The target was a bacterial methylated-DNA–protein-cysteine methyltransferase, an enzyme that repairs DNA by transferring a methyl group from a damaged base to one of its own cysteines.

Target sequence: MTELFVDFIKTPIGLVEVKANVKGLVSIAFIDEAERIGGNNSEHTDEAVKQLDEYFRGQRKTFSLNLDANGTEFQESVWKALVDVPYGETASYGEIAKRIGKPKAMRAVGAANGRNPLAIVVPCHRIIGSTGKLVGYASGVDRKTFLLDLESS

Starting binder, a 70-residue minibinder: QMFSLEEIERALKRGLINPGYREKALDIFLLSVDEDPELDRFVERYGKGVDWDDIEAVVRLFERYKRARQ

The site combined the target's helical residues Phe74, Gln75, Met106, Arg107, Ala108, Ala111 and Arg115 with loop residues Thr72, Lys102, Lys104, Ala105, Lys133, Leu134 and Val135. The binder met it with helix 2, helix 3 and the following loop. All structures and binding effects here were computed estimates that only experiments could confirm. Each step mutated the reference, meaning the best design up to that point.

Introduced into the starting binder, p.Glu44Asp improved predicted affinity. The shorter acid on helix 3 kept its salt bridge to target Arg107. Binder Asp40 gained a backbone hydrogen bond with that arginine, while binder Leu30 and Trp52 came to rest against target Val135, suggesting a closer fit. This design became the reference.

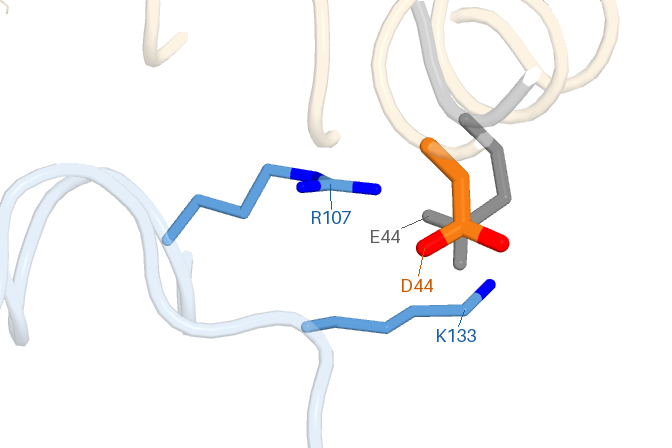
The p.Glu44Asp mutation beside target Arg107 and Lys133, with the old side chain gray, the new one orange and target residues blue. These views use one predicted model apiece and draw its polar contacts as dashes; the discussion ignores those that don't recur across predictions.

The consequence of p.Leu30Asn for modelled complex formation was a large loss. The leucine on helix 2 had lain against target Ala108 and Val135, and the variant could not be placed reliably. A polar amide was probably a poor match for this nonpolar patch.

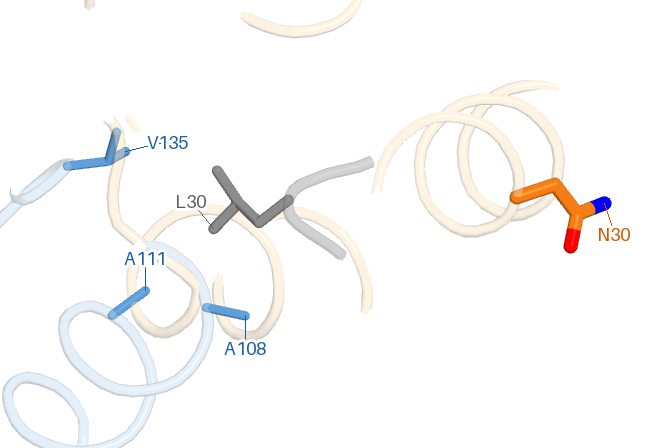
The p.Leu30Asn variant laid onto the earlier design's pose, with target Ala108, Ala111 and Val135.

For this binder, p.Asp27Gly was predicted to hinder binding severely. The helix 2 aspartate had hydrogen-bonded to target Thr72 and rested against Thr72 and Phe74. Glycine offered no side chain for either role and tends to destabilize helices; no dependable complex emerged.

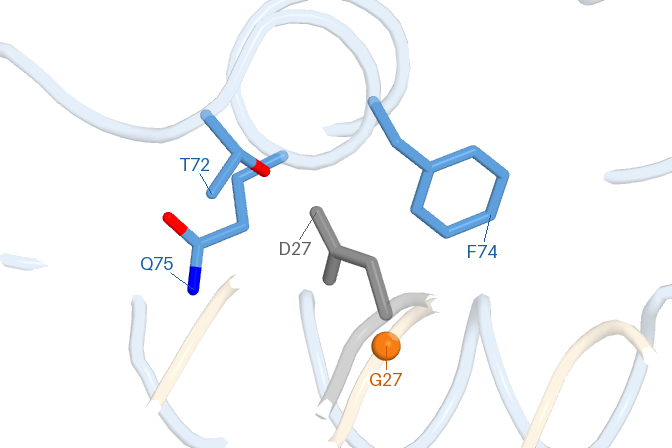
The p.Asp27Gly mutation near target Thr72, Phe74 and Gln75.

Modelling p.Glu23Lys/p.Asp53Asn suggested much poorer binding. Binder Glu23 on helix 2 and Asp53 in the loop had both formed salt bridges with target Arg115, and Glu23 had also hydrogen-bonded to target Gln75. The variant's position was uncertain. Reversing one charge while neutralizing the other plausibly made the arginine an unwelcome neighbour, though the two effects were not separated.

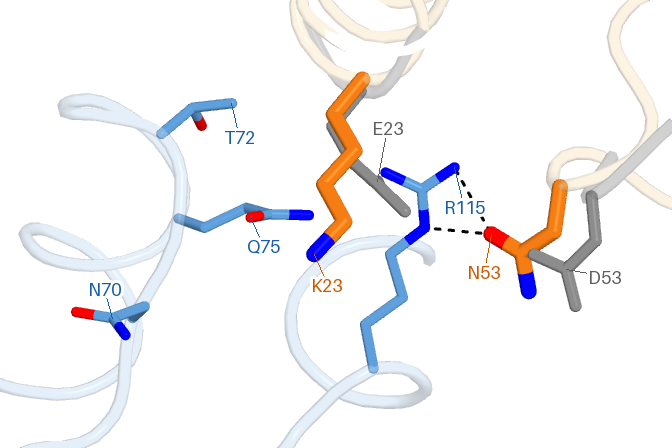
The p.Glu23Lys/p.Asp53Asn mutations with target Asn70, Thr72, Gln75 and Arg115.

When p.Leu31Met was applied, predicted binding weakened sharply. The helix 2 leucine had touched target Phe74 and Ala108; methionine kept Phe74 but exchanged Ala108 for Lys102. Binder Glu23 also lost its salt bridge to target Arg115, and binder Glu35 left target Lys104. Leucine's branched shape apparently mattered as well as its hydrophobicity.

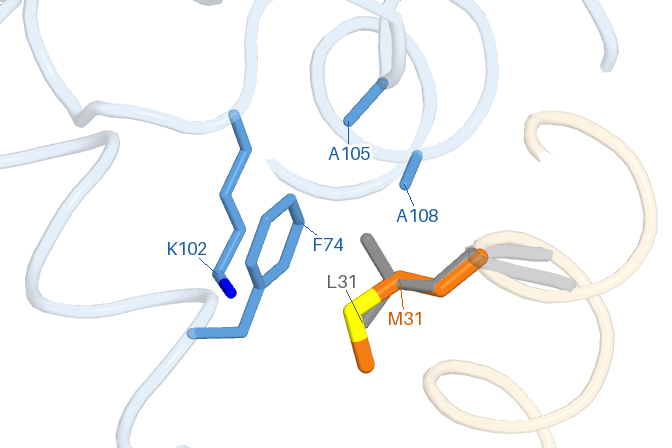
The p.Leu31Met mutation among target Phe74, Lys102, Ala105 and Ala108.

The pair p.Lys24Glu/p.Asp34Glu brought a probable major impairment. On helix 2, Lys24 had only grazed target Thr72, whereas Asp34 had nestled against target Lys104, Ala105 and Arg107 and hydrogen-bonded to the backbone of Met106, Arg107 and Ala108. No convincing binding mode was found. A longer acid may have overshot those backbone groups, but the charge reversal at 24 could also have contributed.

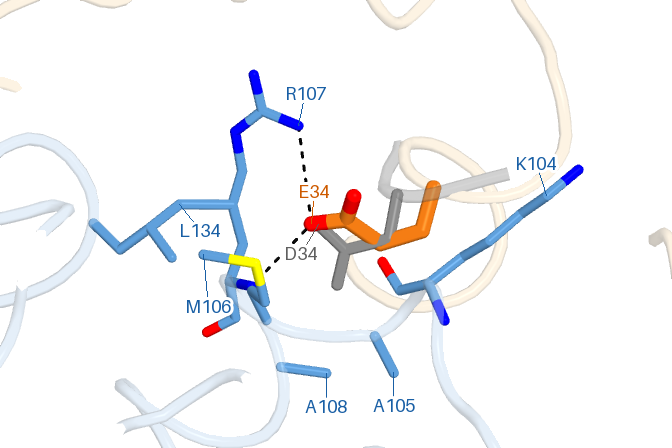
The p.Asp34Glu mutation with target Lys104, Ala105, Met106, Arg107, Ala108 and Leu134.

With p.Glu23Phe, computed affinity was roughly conserved. The glutamate's hydrogen bond to target Gln75 and salt bridge to Arg115 gave way to a ring lying against Arg115. Aromatic rings pair well with arginine, which may have offset the lost polar contacts. The reference kept Glu23.

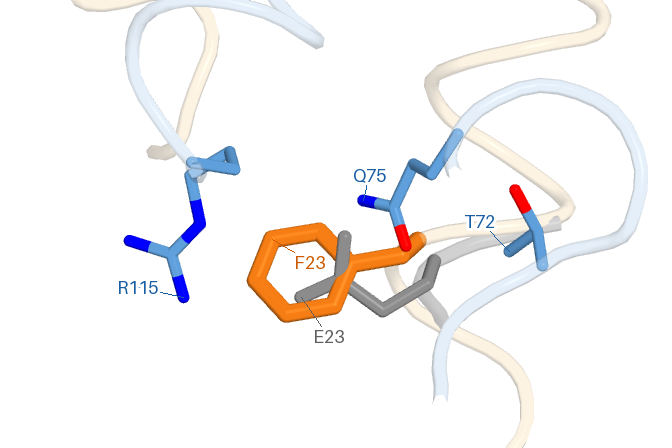
The p.Glu23Phe mutation facing target Thr72, Gln75 and Arg115.

The modelled effect of p.Glu23Gln/p.Asp40Trp on complex formation was a steep loss. Gln23 still hydrogen-bonded to target Gln75 and also did so to Arg115. On helix 3, Trp40 merely leaned on target Arg107, giving up the aspartate's backbone hydrogen bond there and its salt bridges to Arg107 and Lys133. The binder's contacts with target Val135 and its Glu35 contact with target Lys104 also went. Since position 23 had tolerated an uncharged residue, Trp40 was the likelier cause, though it was not tested alone.

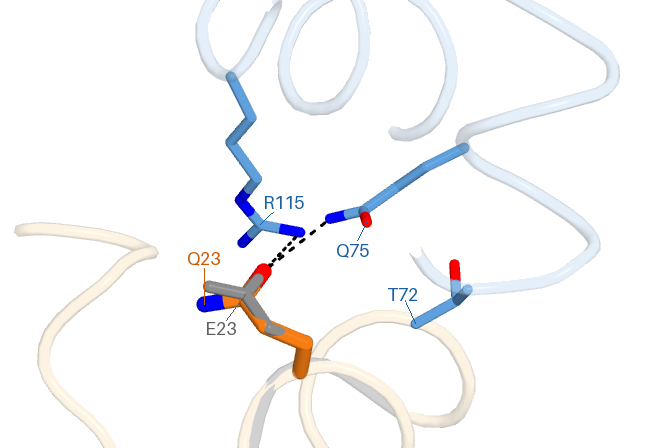
The p.Glu23Gln mutation alongside target Thr72, Gln75 and Arg115.

In the predictions, p.Lys24Phe hindered binding. Both side chains only brushed target Thr72, so the local contacts did not explain the result. Further away, binder Trp52 gained a backbone hydrogen bond with target Arg115, while it and binder Leu30 lost touch with target Val135.

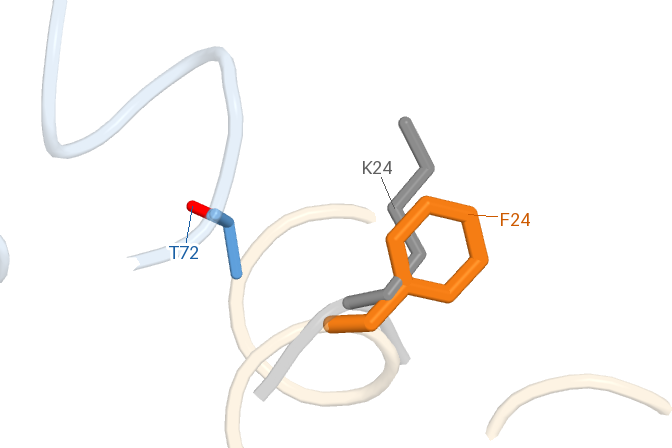
The p.Lys24Phe mutation next to target Thr72.

Calculations on p.Asp34Arg pointed to far poorer binding. Aspartate had accepted hydrogen bonds from the backbone of target Met106, Arg107 and Ala108. Arginine could not take that role and brought positive charge toward target Lys104 and Arg107, which probably explained why no credible complex formed in the model.

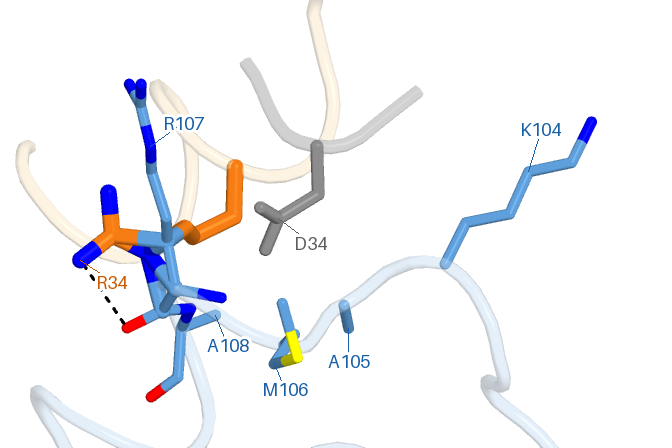
The p.Asp34Arg mutation with target Lys104, Ala105, Met106, Arg107 and Ala108.

Once p.Leu30Val/p.Trp52Phe was applied, binding was expected to weaken greatly. Val30 kept target Ala108 but traded Val135 for Arg107 and Leu134. In the loop, Phe52 touched target Leu134 instead of Val135 and Gly136. Binder Asp34 lost its hydrogen bond to the target Met106 backbone, and binder Asp40 its backbone bond with target Arg107. The smaller side chains seemed to reseat the binder, with neither individually implicated.

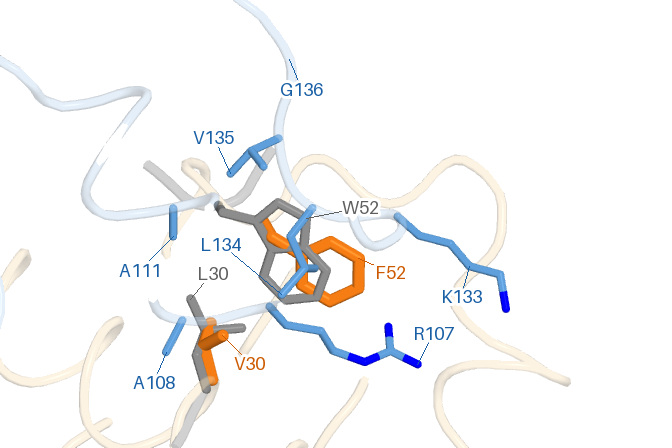
The p.Leu30Val/p.Trp52Phe mutations amid target Arg107, Ala108, Ala111 and the Lys133 to Gly136 stretch.

For p.Asp27His/p.Leu31Val, the forecast was severe impairment. Asp27 had bonded to target Thr72, Leu31 had reached target Ala108, and both had lain against Phe74. The variant had no trustworthy placement. Histidine may have been too bulky or valine too short, or both.

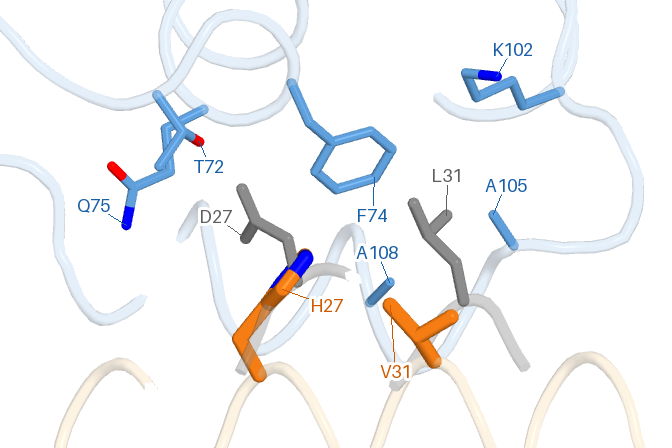
The p.Asp27His/p.Leu31Val mutations near target Thr72, Phe74, Gln75, Lys102, Ala105 and Ala108.

Introducing p.Asp44Met/p.Asp53Gly compromised predicted affinity. Salt bridges to target Arg107 and Arg115, respectively, dwindled to glancing contacts. Binder Asp40 lost its backbone bond with target Arg107 and its bridge to Lys133, and binder Leu30 left target Val135. A new salt bridge from binder Asp34 to target Arg107 may have partly cushioned the removal of both acids.

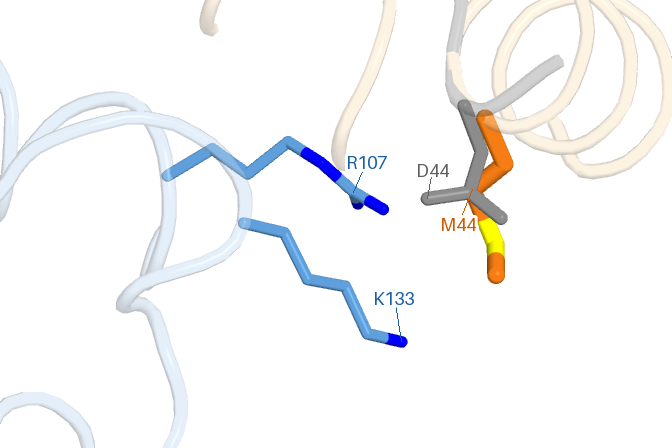
The p.Asp44Met mutation beside target Arg107 and Lys133.

For computed complex formation, p.Asp27Ser meant a heavy loss. The aspartate's contacts with target Thr72 and Phe74 gave way to an unresolved binding mode. Serine can hydrogen-bond but is shorter and uncharged; together with the glycine and histidine variants, this suggested a need for aspartate's particular reach and chemistry.

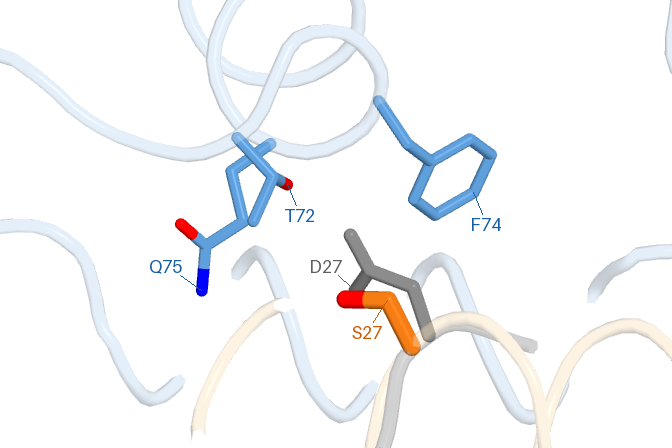
The p.Asp27Ser mutation with target Thr72, Phe74 and Gln75.

By prediction, p.Val43Lys strongly hindered binding. The helix 3 valine had scarcely reached target Arg107, but lysine put a positive charge close to it. Binder Val33 and Asp40 lost their packing and backbone bond with that arginine, respectively, and binder Leu30 left target Val135. Repulsion was the likely cause.

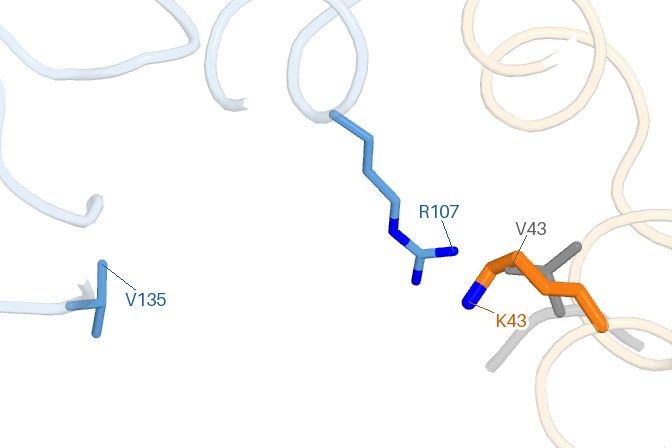
The p.Val43Lys mutation near target Arg107 and Val135.

The pair p.Arg22Glu/p.Glu35Arg was predicted to give much weaker binding. On helix 2, Arg22 had had no persistent target partner, while Glu35 had rested against target Lys104. The variant could not be positioned with confidence. An arginine facing that lysine was a plausible culprit, although the mutation at 22 could not be excluded.

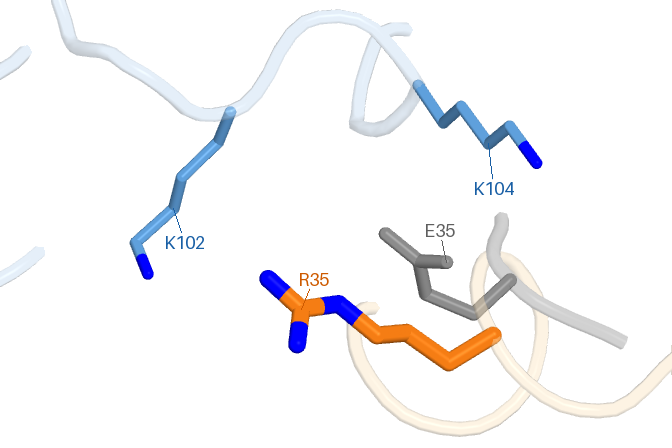
The p.Glu35Arg mutation opposite target Lys102 and Lys104.

When p.Glu23Asp/p.Trp52Ser was applied, modelled binding strengthened. Asp23 kept the hydrogen bond to target Gln75 and salt bridge to Arg115, and now also lay against both. Ser52 gave up tryptophan's packing on target Val135 and Gly136, only skimming Ala111, Arg115, Leu134 and Val135. Binder Asp40 lost its backbone bond with target Arg107. A shorter acid and a less bulky loop may have allowed a snugger fit, but neither earned the credit alone. Both were carried into the new reference.

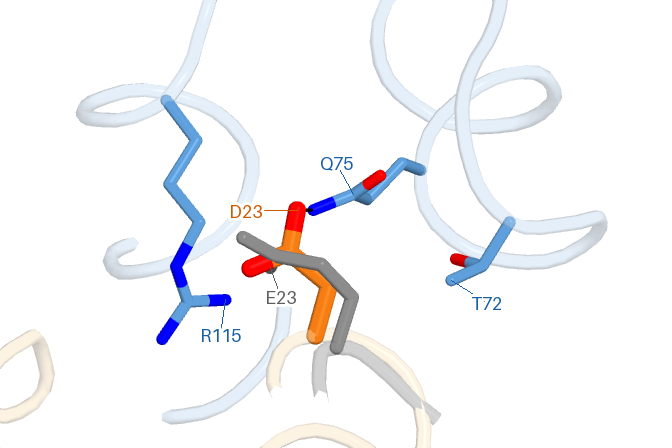
The p.Glu23Asp mutation facing target Thr72, Gln75 and Arg115.

The p.Glu63Arg mutation was a probable wash. Neither side chain at this helix 4 position made lasting contact with the target, so the charge reversal was presumably too remote to matter. It was not retained.

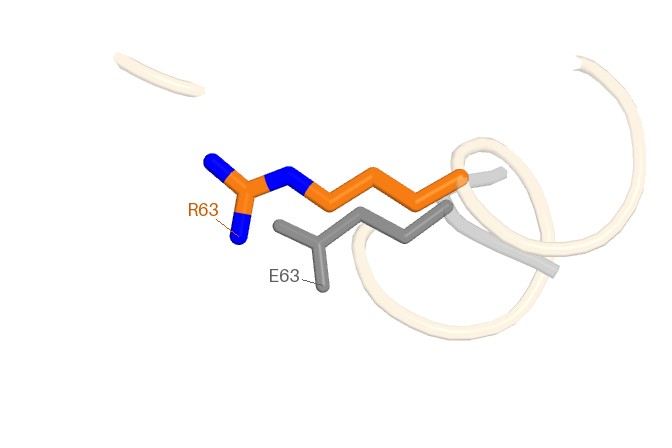
The p.Glu63Arg mutation, with no target residue close enough to be drawn.

Placed in the binder, p.Asp51Ser badly compromised expected affinity. Neither residue at this loop position steadily touched the target, yet the binder shifted. Its Val33 and Asp34 stopped packing against target Arg107, and its Arg22 moved away from the like-charged target Arg115. Direct contacts at 51 did not explain this; the aspartate may have supported the loop's shape.

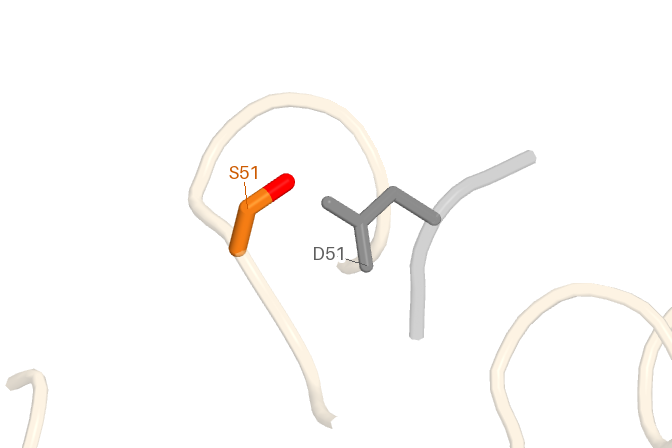
The p.Asp51Ser mutation with the old binder laid onto the new pose and no target residue near enough to be drawn.

The best design overall carried p.Glu23Asp/p.Glu44Asp/p.Trp52Ser. It was predicted to bind better than the starting binder, with a confidently modelled interface.

Final sequence: QMFSLEEIERALKRGLINPGYRDKALDIFLLSVDEDPELDRFVDRYGKGVDSDDIEAVVRLFERYKRARQ

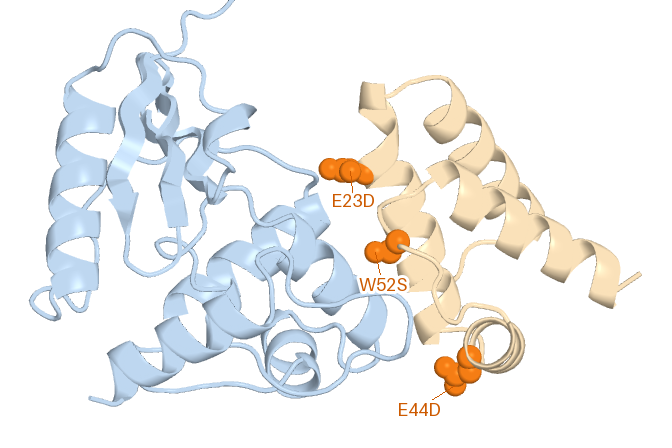
The whole final complex, with the target pale blue, the binder pale orange and side chains differing from the start shown as orange spheres.

Against this positively charged site, the predictions favored short acids around a nonpolar centre. Binder helix 2 carried much of the interface, with Asp27 at target Thr72 and Phe74, Asp34 at the target's Met106 to Ala108 backbone, and Leu30 and Leu31 over target Ala108, the latter also reaching Phe74. Every variant altering one of these four fared much worse, even with chemically similar replacements.

Around that core, the models favored binder Asp40 and Asp44 at target Arg107, with Asp44 also reaching Lys133, and binder Asp23 and Asp53 at target Arg115. Position 23 also tolerated phenylalanine, and a small serine served at 52 in combination with Asp23. Binder Val33 added nonpolar contact with target Arg107, as Val43 and Val50 did with target Leu134. The predictions argued against positive charge at binder positions 34 and 43, and less certainly at 23 and 35, and for keeping Lys24 and Asp51 despite their little or no contact with the target.